Editing a minibinder against methylated-DNA--protein-cysteine methyltransferase

A tyrosine flanked by two prolines marks this site on methylated-DNA--protein-cysteine methyltransferase, a DNA repair protein. It sits in a largely hydrophobic loop, with charged helices nearby.

Target sequence: MKTAERVYRKLMEVPPGMVVSYGELARAAGLKNGQRAVGRIMSQNPYPVIVPCHRVVMSDGRLGGYGYGGATIKAGILESEGVRVEGGRIRDRSKMYRFPD

Starting binder, 73 residues: SGETLEERARRAIEEMPEEVREAVKEMARAIKEYGKGQIALLAKKQKELAEKLGVSPQVFAMAFWIIHVEENQ

Co-folded model of the target and the binder:
Amino acid sequence: MKTAERVYRKLMEVPPGMVVSYGELARAAGLKNGQRAVGRIMSQNPYPVIVPCHRVVMSDGRLGGYGYGGATIKAGILESEGVRVEGGRIRDRSKMYRFPD
Amino acid sequence: SGETLEERARRAIEEMPEEVREAVKEMARAIKEYGKGQIALLAKKQKELAEKLGVSPQVFAMAFWIIHVEENQ
């Protein structure tokens, strides 16, 4: 299985209303020091919404980029899913998803 | 519990009405043709189809992946 597919499959586990950091997604996909690789894989995601790259954020809650319309569109989708975004950041730590293991 | 997301998705595919399966194909074409201009519509469609199947959005996403990415290519 290709690395990008492994990342996409893990990301599909994250429910609407939650977000996950680049680092946590990399860890769960078995990528050592893989935050940059995950960032590149997210920018190349051909299946927006289905593979929910809008739910991937920085560990401090900042949204980062979004290849399907930038941070404004990303914020709008997250808010429609019940995740409040204030000043480009998610401050509610309970929204940070952690993969089981 | 003990059932994986993939296992739940495969069961959803087995029980999937033809109407929903055709809608999955239409959704895949829309992603390919329209890209970022249709993100809100894609999100709405995923929610609608997941509700029609009686499954979570994550189960629907994996079912979409299996049908469109794994089984057809």
């Amino acid at each position: 299985m290709k690395t990008a597919e492994r990342v996409y499959r893990k990301l599909m586990e994250v429910p609407p209303g939650m977000v996950v950091s680049y680092g946590e997604l990399a860890r769960a996909a078995g990528l050592k020091n893989g935050q940059r690789a995950v960032g590149r894989i997210m920018s190349q995601n051909p299946y927006p919404v289905i593979v929910p790259c809008h739910r991937v954020v920085m560990s401090d809650g900042r949204l980062g980029g979004y290849g399907y319309g930038g941070a404004t569109i990303k914020a709008g989708i997250l808010e429609s899913e019940g995740v409040r975004v204030e000043g480009g950041r998610i401050r509610d730590r309970s929204k940070m998803y952690r993969f089981p293991d | 519990s003990g059932e994986t997301l993939e296992e739940r998705a495969r069961r959803a595919i087995e029980e999937m009405p033809e109407e929903v399966r055709e809608a999955v194909k239409e959704m895949a074409r829309a992603i390919k043709e329209y890209g970022k201009g249709q993100i809100a519509l894609l999100a709405k469609k995923q929610k609608e189809l997941a509700e029609k199947l009686g499954v979570s959005p994550q189960v629907f996403a994996m079912a979409f992946w299996i049908i469109h990415v794994e089984e057809n290519q």

All structures and binding outcomes here are computational estimates, and none has been measured.

The tyrosine is target Tyr47, and its loop continues through Pro48, Val49, Ile50 and Val51. Binder helix 4 lies against this loop and the target helix carrying Glu5, Tyr8, Arg9 and Met12. Binder helix 3 reaches target Val49, Tyr68 and Ile77, while helices 1 and 2 add further contacts. Each variant edits the binder and is compared with the baseline, the best design so far.

1. Predicted annotation for Ala61Leu, His68Ile and Glu70Val: strongly affinity-reducing. All three lie on binder helix 4. In the baseline, Ala61 rests against target Met12 and Ile50, His68 grazes target Tyr47, and Glu70 forms a salt bridge with target Arg9. The variant yields no reliable model of the complex. Leucine may crowd a space sized for alanine, and valine cannot keep the salt bridge, but the effects cannot be separated. The starting design remains the baseline.

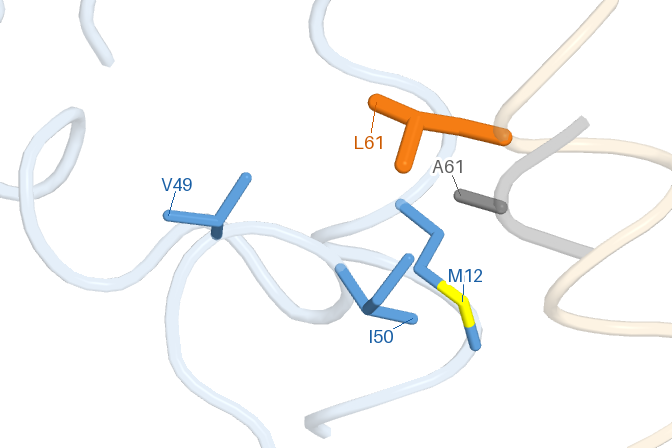
Ala61Leu overlaid on the earlier pose, with the old side chain gray, the new one orange, and target Met12, Val49 and Ile50 blue. The close-ups each come from a single predicted structure, whose polar contacts are dashed; only those that persist from model to model count as bonds in the text.

2. Predicted binding strength for the Glu6Leu, Ile31Glu and Ala43Glu variant is far lower than for the baseline. On binder helix 1, Leu6 gives up the salt bridge to target Arg9. On helix 2, Glu31 brings a charge against target Tyr47 and Pro48, which isoleucine only brushes. On helix 3, Glu43 sits close to the like charge of target Glu81. Each is a plausible cost, and none of the edits is kept.

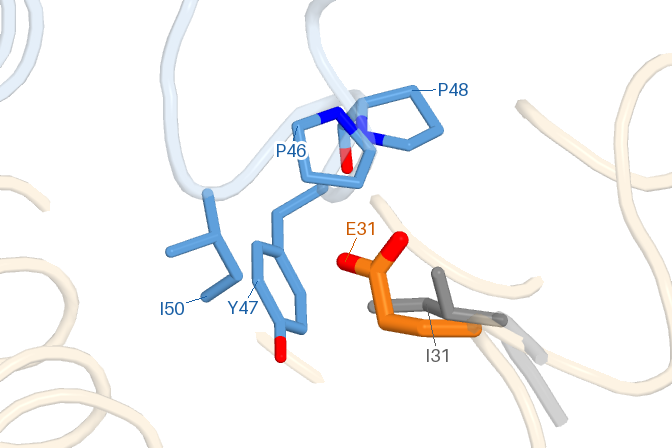
Ile31Glu beside target Pro46, Tyr47, Pro48 and Ile50.

3. The Leu5Phe variant is predicted to bind the target worse. Leu5, on binder helix 1, lies against target Met12 and Glu13, whereas phenylalanine keeps only Glu13. Binder Gln58 also picks up target Glu13, without making up the difference. The flat ring probably fits beside the methionine less well than a branched chain does, and leucine stays.

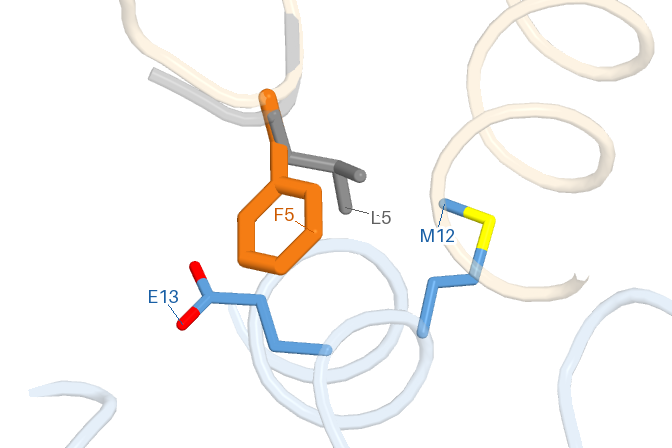
Leu5Phe with target Met12 and Glu13.

4. Computed annotation for Phe64Asn: affinity-reducing. Phe64, on binder helix 4, spans target Tyr47 and Ile50, but asparagine reaches only Ile50. Binder Met27 and Phe60 also lose target Ile50, and binder Leu42 loses target Val49. New hydrogen bonds elsewhere, to the backbone of target Gly67 and Val49, do not compensate. A small polar side chain seems to loosen the whole hydrophobic cluster, and the edit is dropped.

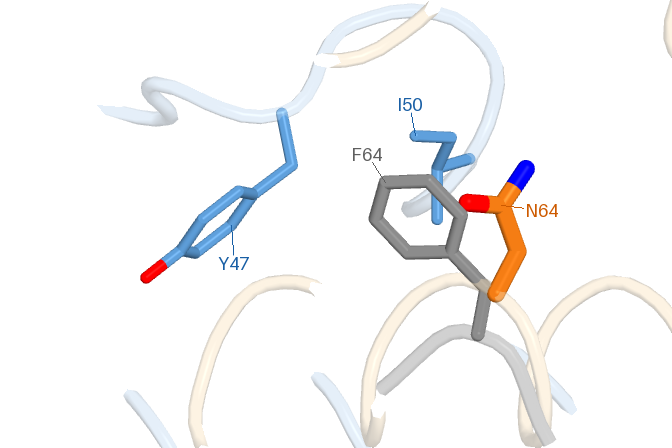
Phe64Asn with target Tyr47 and Ile50.

5. Modelled binding strength for the Leu5Ala, Leu42Arg and Phe64Ala variant falls far below the baseline. Binder Ala5 has no stable contact, and Ala64 keeps target Ile50 but loses Tyr47, which binder Ala28 now touches. Arg42, on binder helix 3, still meets target Val49 but brings a charge to a nonpolar spot. Lost hydrophobic surface is a likely cause, and the baseline stands.

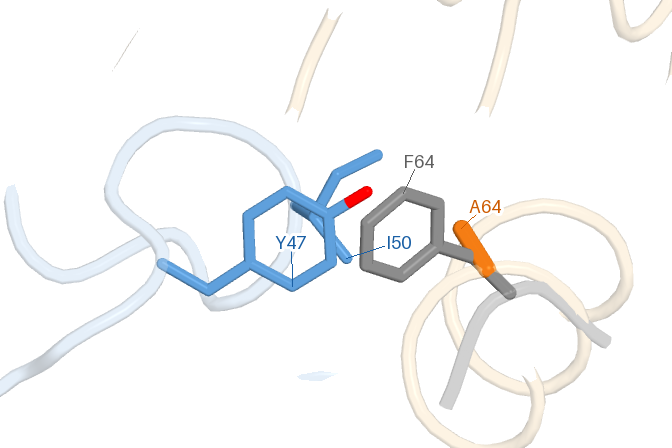
Phe64Ala with target Tyr47 and Ile50.

6. The Ile31Glu, Ala61Leu and Phe64Ile variant is expected to bind the target much worse. It cannot be placed on the target with confidence, so its new contacts are unknown. All three original residues lie at or near target Ile50. Adding a charge, enlarging a small residue and removing a ring around the same patch could each disturb the fit. The variant is discarded.

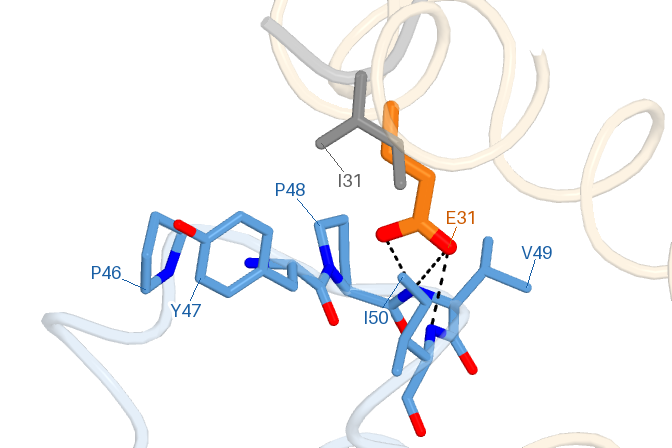
Ile31Glu with target Pro46, Tyr47, Pro48, Val49 and Ile50.

7. Predicted annotation for Ala43Gly, Phe60Ser and Phe64Lys: strongly affinity-reducing. No dependable bound structure emerges. In the baseline, both phenylalanines of binder helix 4 cover target Ile50, and serine and lysine are presumably poor partners for that nonpolar side chain. Glycine may also destabilize binder helix 3. The baseline is unchanged.

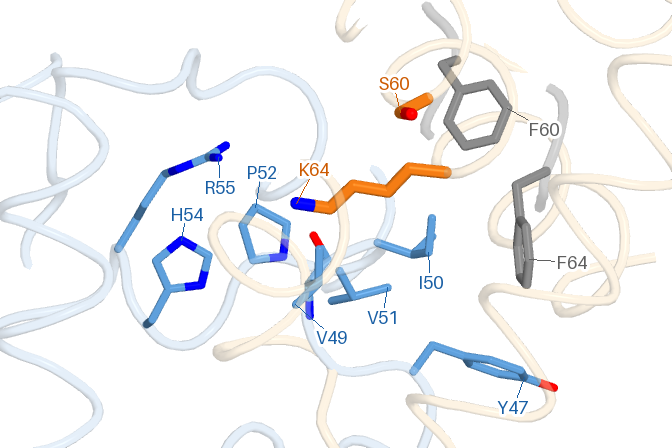
Phe64Lys and Phe60Ser overlaid on the earlier pose, near target Tyr47, Val49, Ile50 and Val51.

8. Computed binding strength for the Ile31Val, Pro57Val and Phe64Ile variant is lower than for the baseline. Binder Val31 settles against target Tyr47 and Pro48, and Val57, on helix 4, keeps the contact with target Pro16. Binder Ile64 loses target Tyr47, while binder Met27 and Phe60 lose target Ile50 and binder Ala61 loses target Met12. This hints that position 64 needs a ring's reach as well as hydrophobicity, though the other edits may contribute. None is kept.

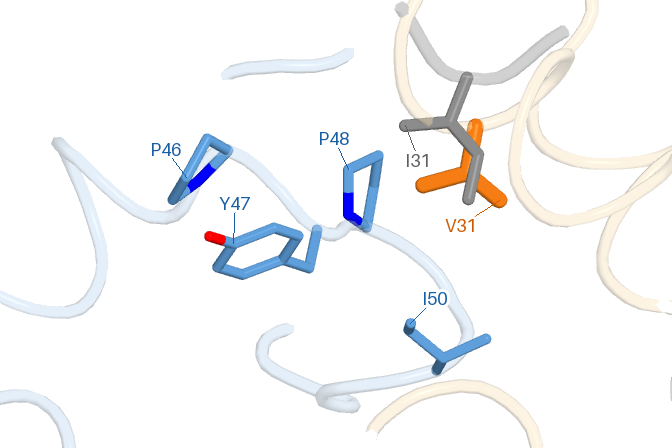
Ile31Val beside target Pro46, Tyr47, Pro48 and Ile50.

9. The Ala43Phe, Met62Gln and Trp65Arg variant is predicted to bind the target far worse. Trp65, on binder helix 4, nestles among target Glu5, Tyr8, Met12, Tyr47 and Val51. Arginine keeps only Met12 of these and puts a positive charge beside target Arg9. Nearby, binder Gln62 only skims that arginine, which Met62 contacts fully. Binder Phe43 reaches target Val49, His54 and Ile77, but any benefit appears to be outweighed. The baseline holds.

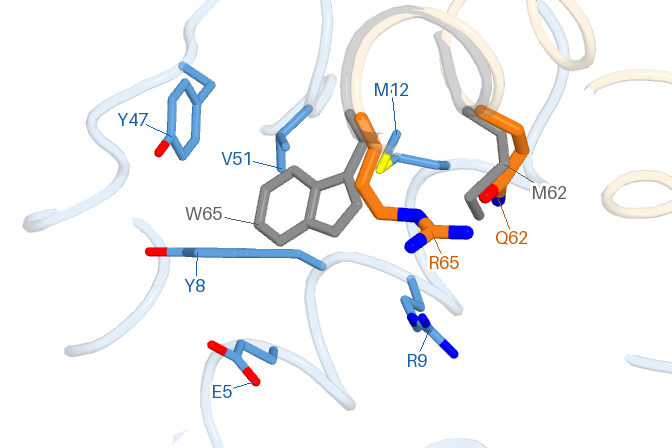
Trp65Arg and Met62Gln among target Glu5, Tyr8, Arg9, Met12, Tyr47 and Val51.

10. Modelled annotation for Ala43Tyr, Trp65Phe and His68Phe: roughly affinity-neutral. Binder Tyr43 lies against target Val49, Ile77 and Glu81 and hydrogen-bonds to the glutamate. Binder Phe65 retains most of the tryptophan's partners, trading target Glu5 for Arg9, and binder Phe68 sits more firmly on target Tyr47. Gains and losses may cancel, so this does not establish that phenylalanine equals tryptophan. The edits are not carried forward.

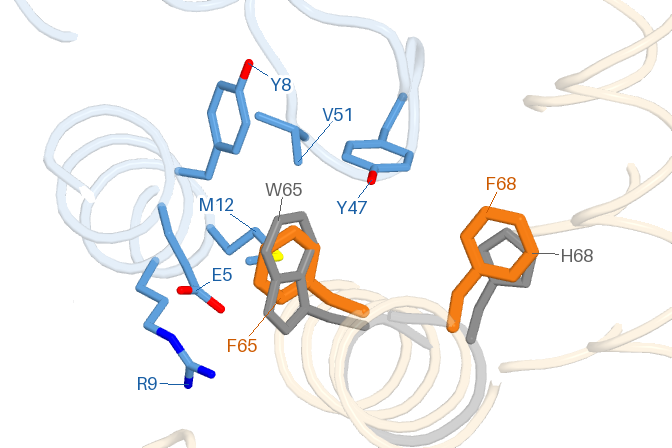
Trp65Phe and His68Phe among target Glu5, Tyr8, Arg9, Met12, Tyr47 and Val51.

11. Predicted binding strength for the Ile39Ala variant seems level with the baseline. Ile39, on binder helix 3, touches target Pro48, Tyr68 and Ile77, while alanine touches target Tyr66 instead. Either the isoleucine contributes little or the new contact offsets its loss. A residue can look well packed and still be replaceable. The baseline stays as it is.

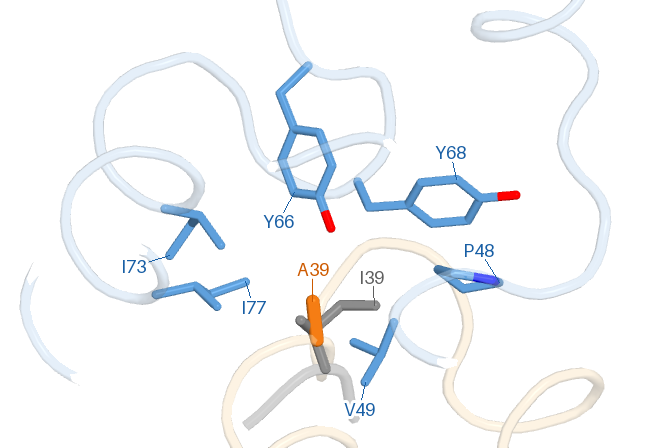
Ile39Ala with target Pro48, Tyr66, Tyr68 and Ile77.

12. The Ala43Trp variant is predicted to bind the target better. Alanine on binder helix 3 hardly reaches target Val49. Tryptophan extends across target Val49, Ile77, Ser80 and Glu81 and hydrogen-bonds to Glu81. An indole offers a broad nonpolar face with a hydrogen-bond donor on its edge, which plausibly suits a hydrophobic patch bordered by an acid. This variant becomes the baseline.

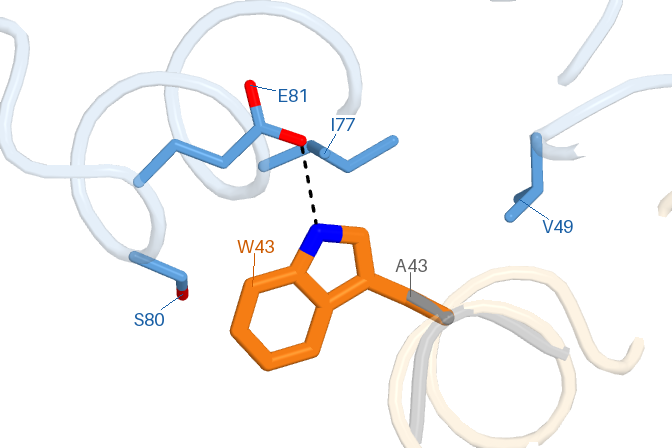
Ala43Trp with target Val49, Ile77, Ser80 and Glu81.

13. Computed annotation for Ile39Tyr, Met62Tyr and Trp65His: strongly affinity-reducing. Binder Tyr39 adds target Val49 to its contacts, and binder Tyr62 hydrogen-bonds to target Arg9. Binder His65 hydrogen-bonds to target Glu5 but no longer reaches Tyr47 or Val51. Elsewhere, binder Ile31 and Lys32 gain contact with the target loop as binder Gln46 and Phe60 lose it. The new bonds may be a poor exchange for the tryptophan's packing. The Ala43Trp baseline is retained.

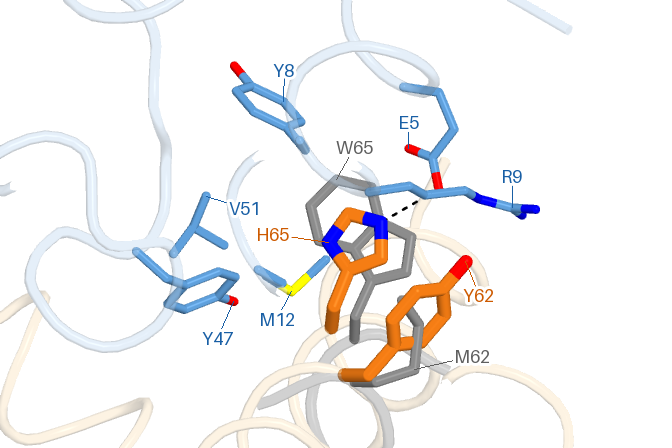
Trp65His and Met62Tyr among target Glu5, Tyr8, Arg9, Met12, Tyr47 and Val51.

14. Expected binding strength for the Gln58Arg variant is lower than for the baseline. Gln58, early in binder helix 4, contacts target Met12, Glu13 and Pro15. Arginine hydrogen-bonds to the backbone of target Glu13 but leaves Met12. Binder Pro57 also loses target Pro16, and binder Ala61 loses target Met12. The longer side chain may unsettle this end of the helix, and glutamine stays.

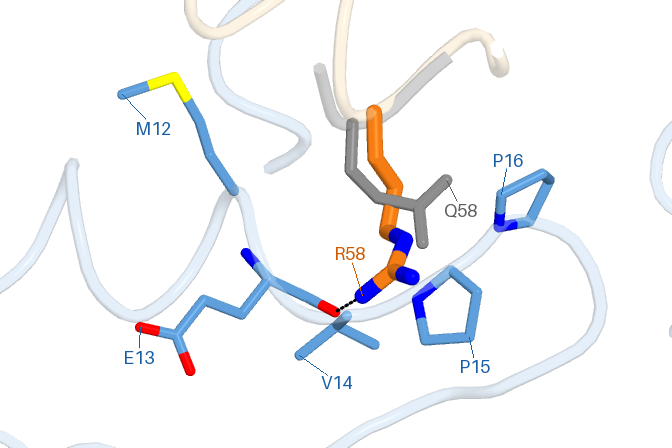
Gln58Arg beside target Met12, Glu13, Val14, Pro15 and Pro16.

15. The Pro57Ile variant is modelled to bind the target about as well. Both side chains rest on target Pro16, and binder Ile39 adds a contact with target Val49. This spot on binder helix 4 apparently accepts another nonpolar residue without needing the proline ring. The edit is not adopted.

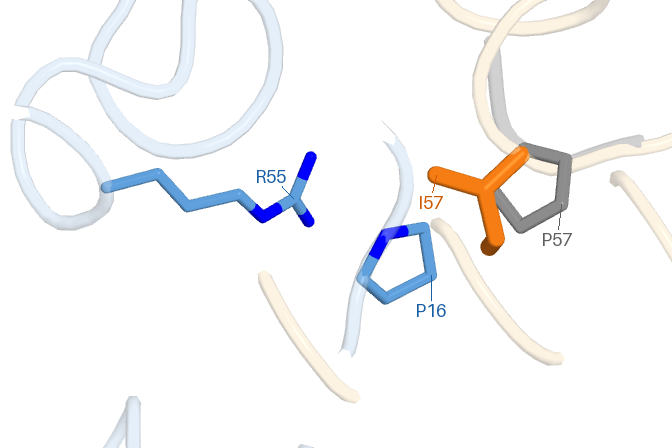
Pro57Ile with target Pro16 and Arg55.

16. Predicted annotation for Ile39Ala, Trp43Tyr and Gln46His: affinity-enhancing. All three lie on binder helix 3. Tyr43 keeps target Val49, Ile77 and the hydrogen bond to Glu81, exchanging Ser80 for His54. Ala39 meets target Tyr66 and Tyr68, giving up Pro48 and Ile77, while His46 stays on target Val49. Binder Lys36 gains a backbone-to-backbone hydrogen bond with target Gly69, binder Gln58 bonds to the backbone of target Glu13, and binder Met27 reaches target Val49, although helix 4 sheds some packing. Smaller side chains at 39 and 43 may let helix 3 seat differently, but no single edit can take the credit. All three enter the baseline.

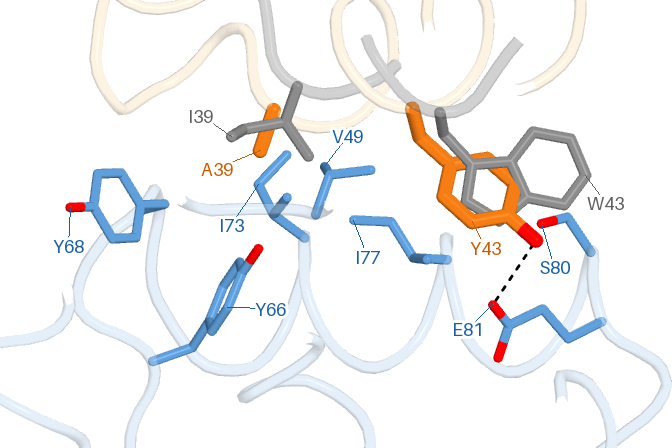
Trp43Tyr and Ile39Ala with target Val49, Tyr66, Tyr68, Ile77 and Glu81.

17. Modelled binding strength for the Ile31Leu variant is far lower than for the baseline. Ile31, on binder helix 2, only brushes target Pro46, Pro48 and Ile50, and leucine makes firmer contact with Pro48. However, binder Met27 loses target Val49, binder Phe64 loses target Tyr47, and the backbone bond to target Gly69 disappears. The local contacts do not explain so large a drop, though altered branching may shift the binder's helices. Isoleucine stays.

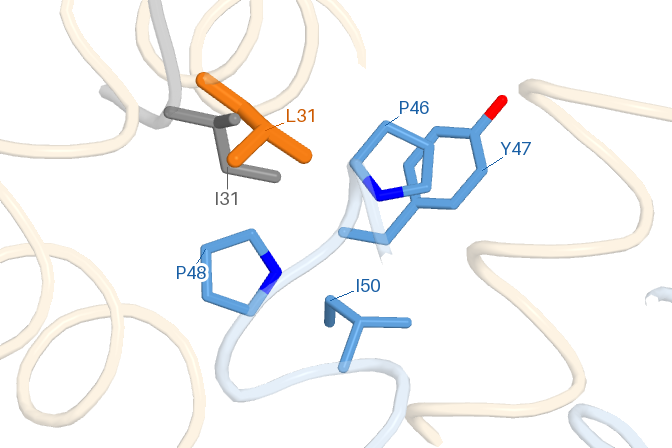
Ile31Leu beside target Pro46, Tyr47, Pro48 and Ile50.

18. The Tyr43Phe, Met62Phe and Trp65Gln variant is expected to bind the target much worse. Its placement is too uncertain to read contacts from. Binder Phe43 lacks the hydroxyl for bonding to target Glu81, Phe62 puts a rigid ring where methionine meets target Met12, and Gln65 removes the indole from between the target's helix and loop. Any of these could contribute, and all are dropped.

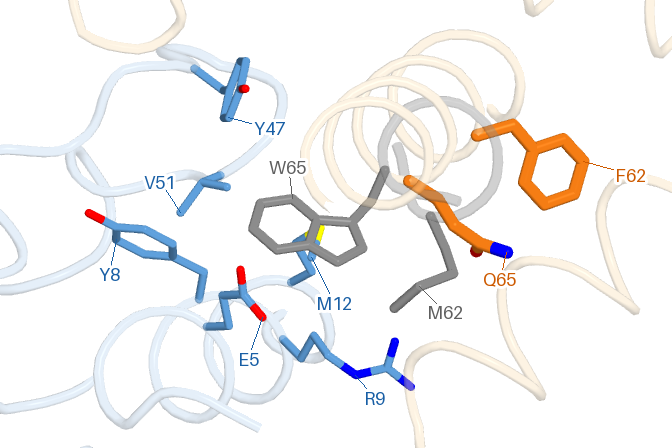
Trp65Gln and Met62Phe overlaid on the earlier pose, among target Glu5, Tyr8, Arg9, Met12, Tyr47 and Val51.

19. Computed annotation for Trp65Lys: strongly affinity-reducing. Lysine forms a salt bridge with target Glu5 and keeps Met12, but it loses Tyr8, Tyr47 and Val51 and sits near the positive charge of target Arg9. The binder's hydrogen bonds to target Gly69 and Glu81 also vanish. This edit isolates position 65 and suggests that a salt bridge cannot replace broad aromatic packing here. Tryptophan stays.

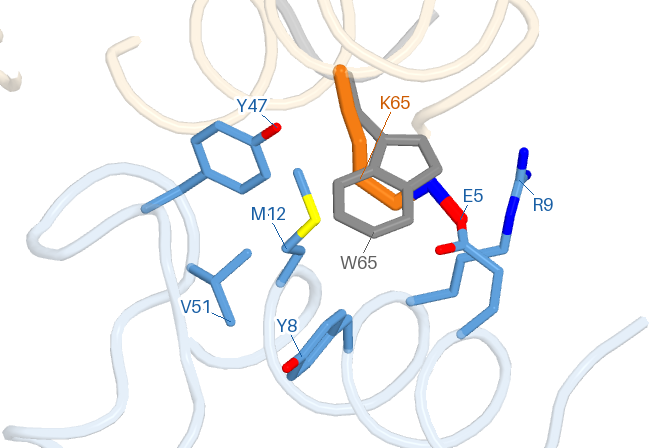
Trp65Lys among target Glu5, Tyr8, Arg9, Met12, Tyr47 and Val51.

The best design overall is variant 16, which differs from the start by Ile39Ala, Ala43Tyr and Gln46His. It is predicted to bind far better than the starting binder, and its interface is modelled with confidence.

Final binder: SGETLEERARRAIEEMPEEVREAVKEMARAIKEYGKGQAALLYKKHKELAEKLGVSPQVFAMAFWIIHVEENQ

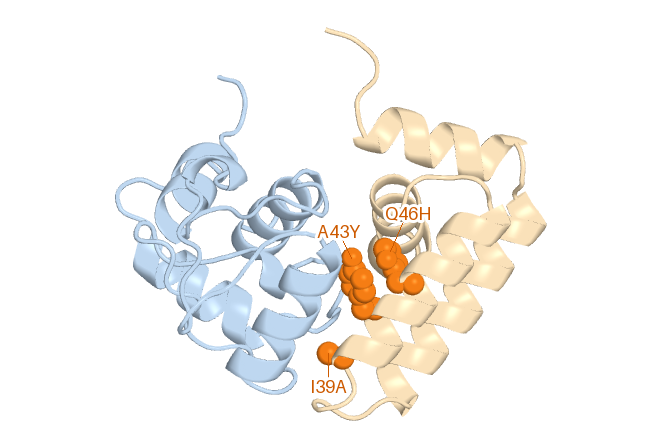
The final complex, with the target pale blue, the binder pale orange, and side chains that differ from the start as orange spheres.

The predictions favor a binder that sets aromatic side chains around the target's hydrophobic loop. On binder helix 4, Trp65 bridges target Tyr8 and Met12 to Tyr47 and Val51, and Phe64 covers target Tyr47 and Ile50. On binder helix 3, position 43 does best as tryptophan or tyrosine, a ring that covers target Val49 and Ile77 while donating a hydrogen bond to Glu81. The tyrosine is favored in combination with binder Ala39 and His46.

Around these anchors, the predictions favor keeping binder Leu5, Ile31 and Gln58, while positions 39 and 57 allow some change. The best design also retains a small Ala61 and the salt bridges from binder Glu6 and Glu70 to target Arg9, although no variant tests these alone. The predictions argue against polar or charged replacements at binder positions 64 and 65 and, less directly, against like charges beside target Arg9 or Glu81. They also discourage giving up hydrophobic packing for a new hydrogen bond or salt bridge.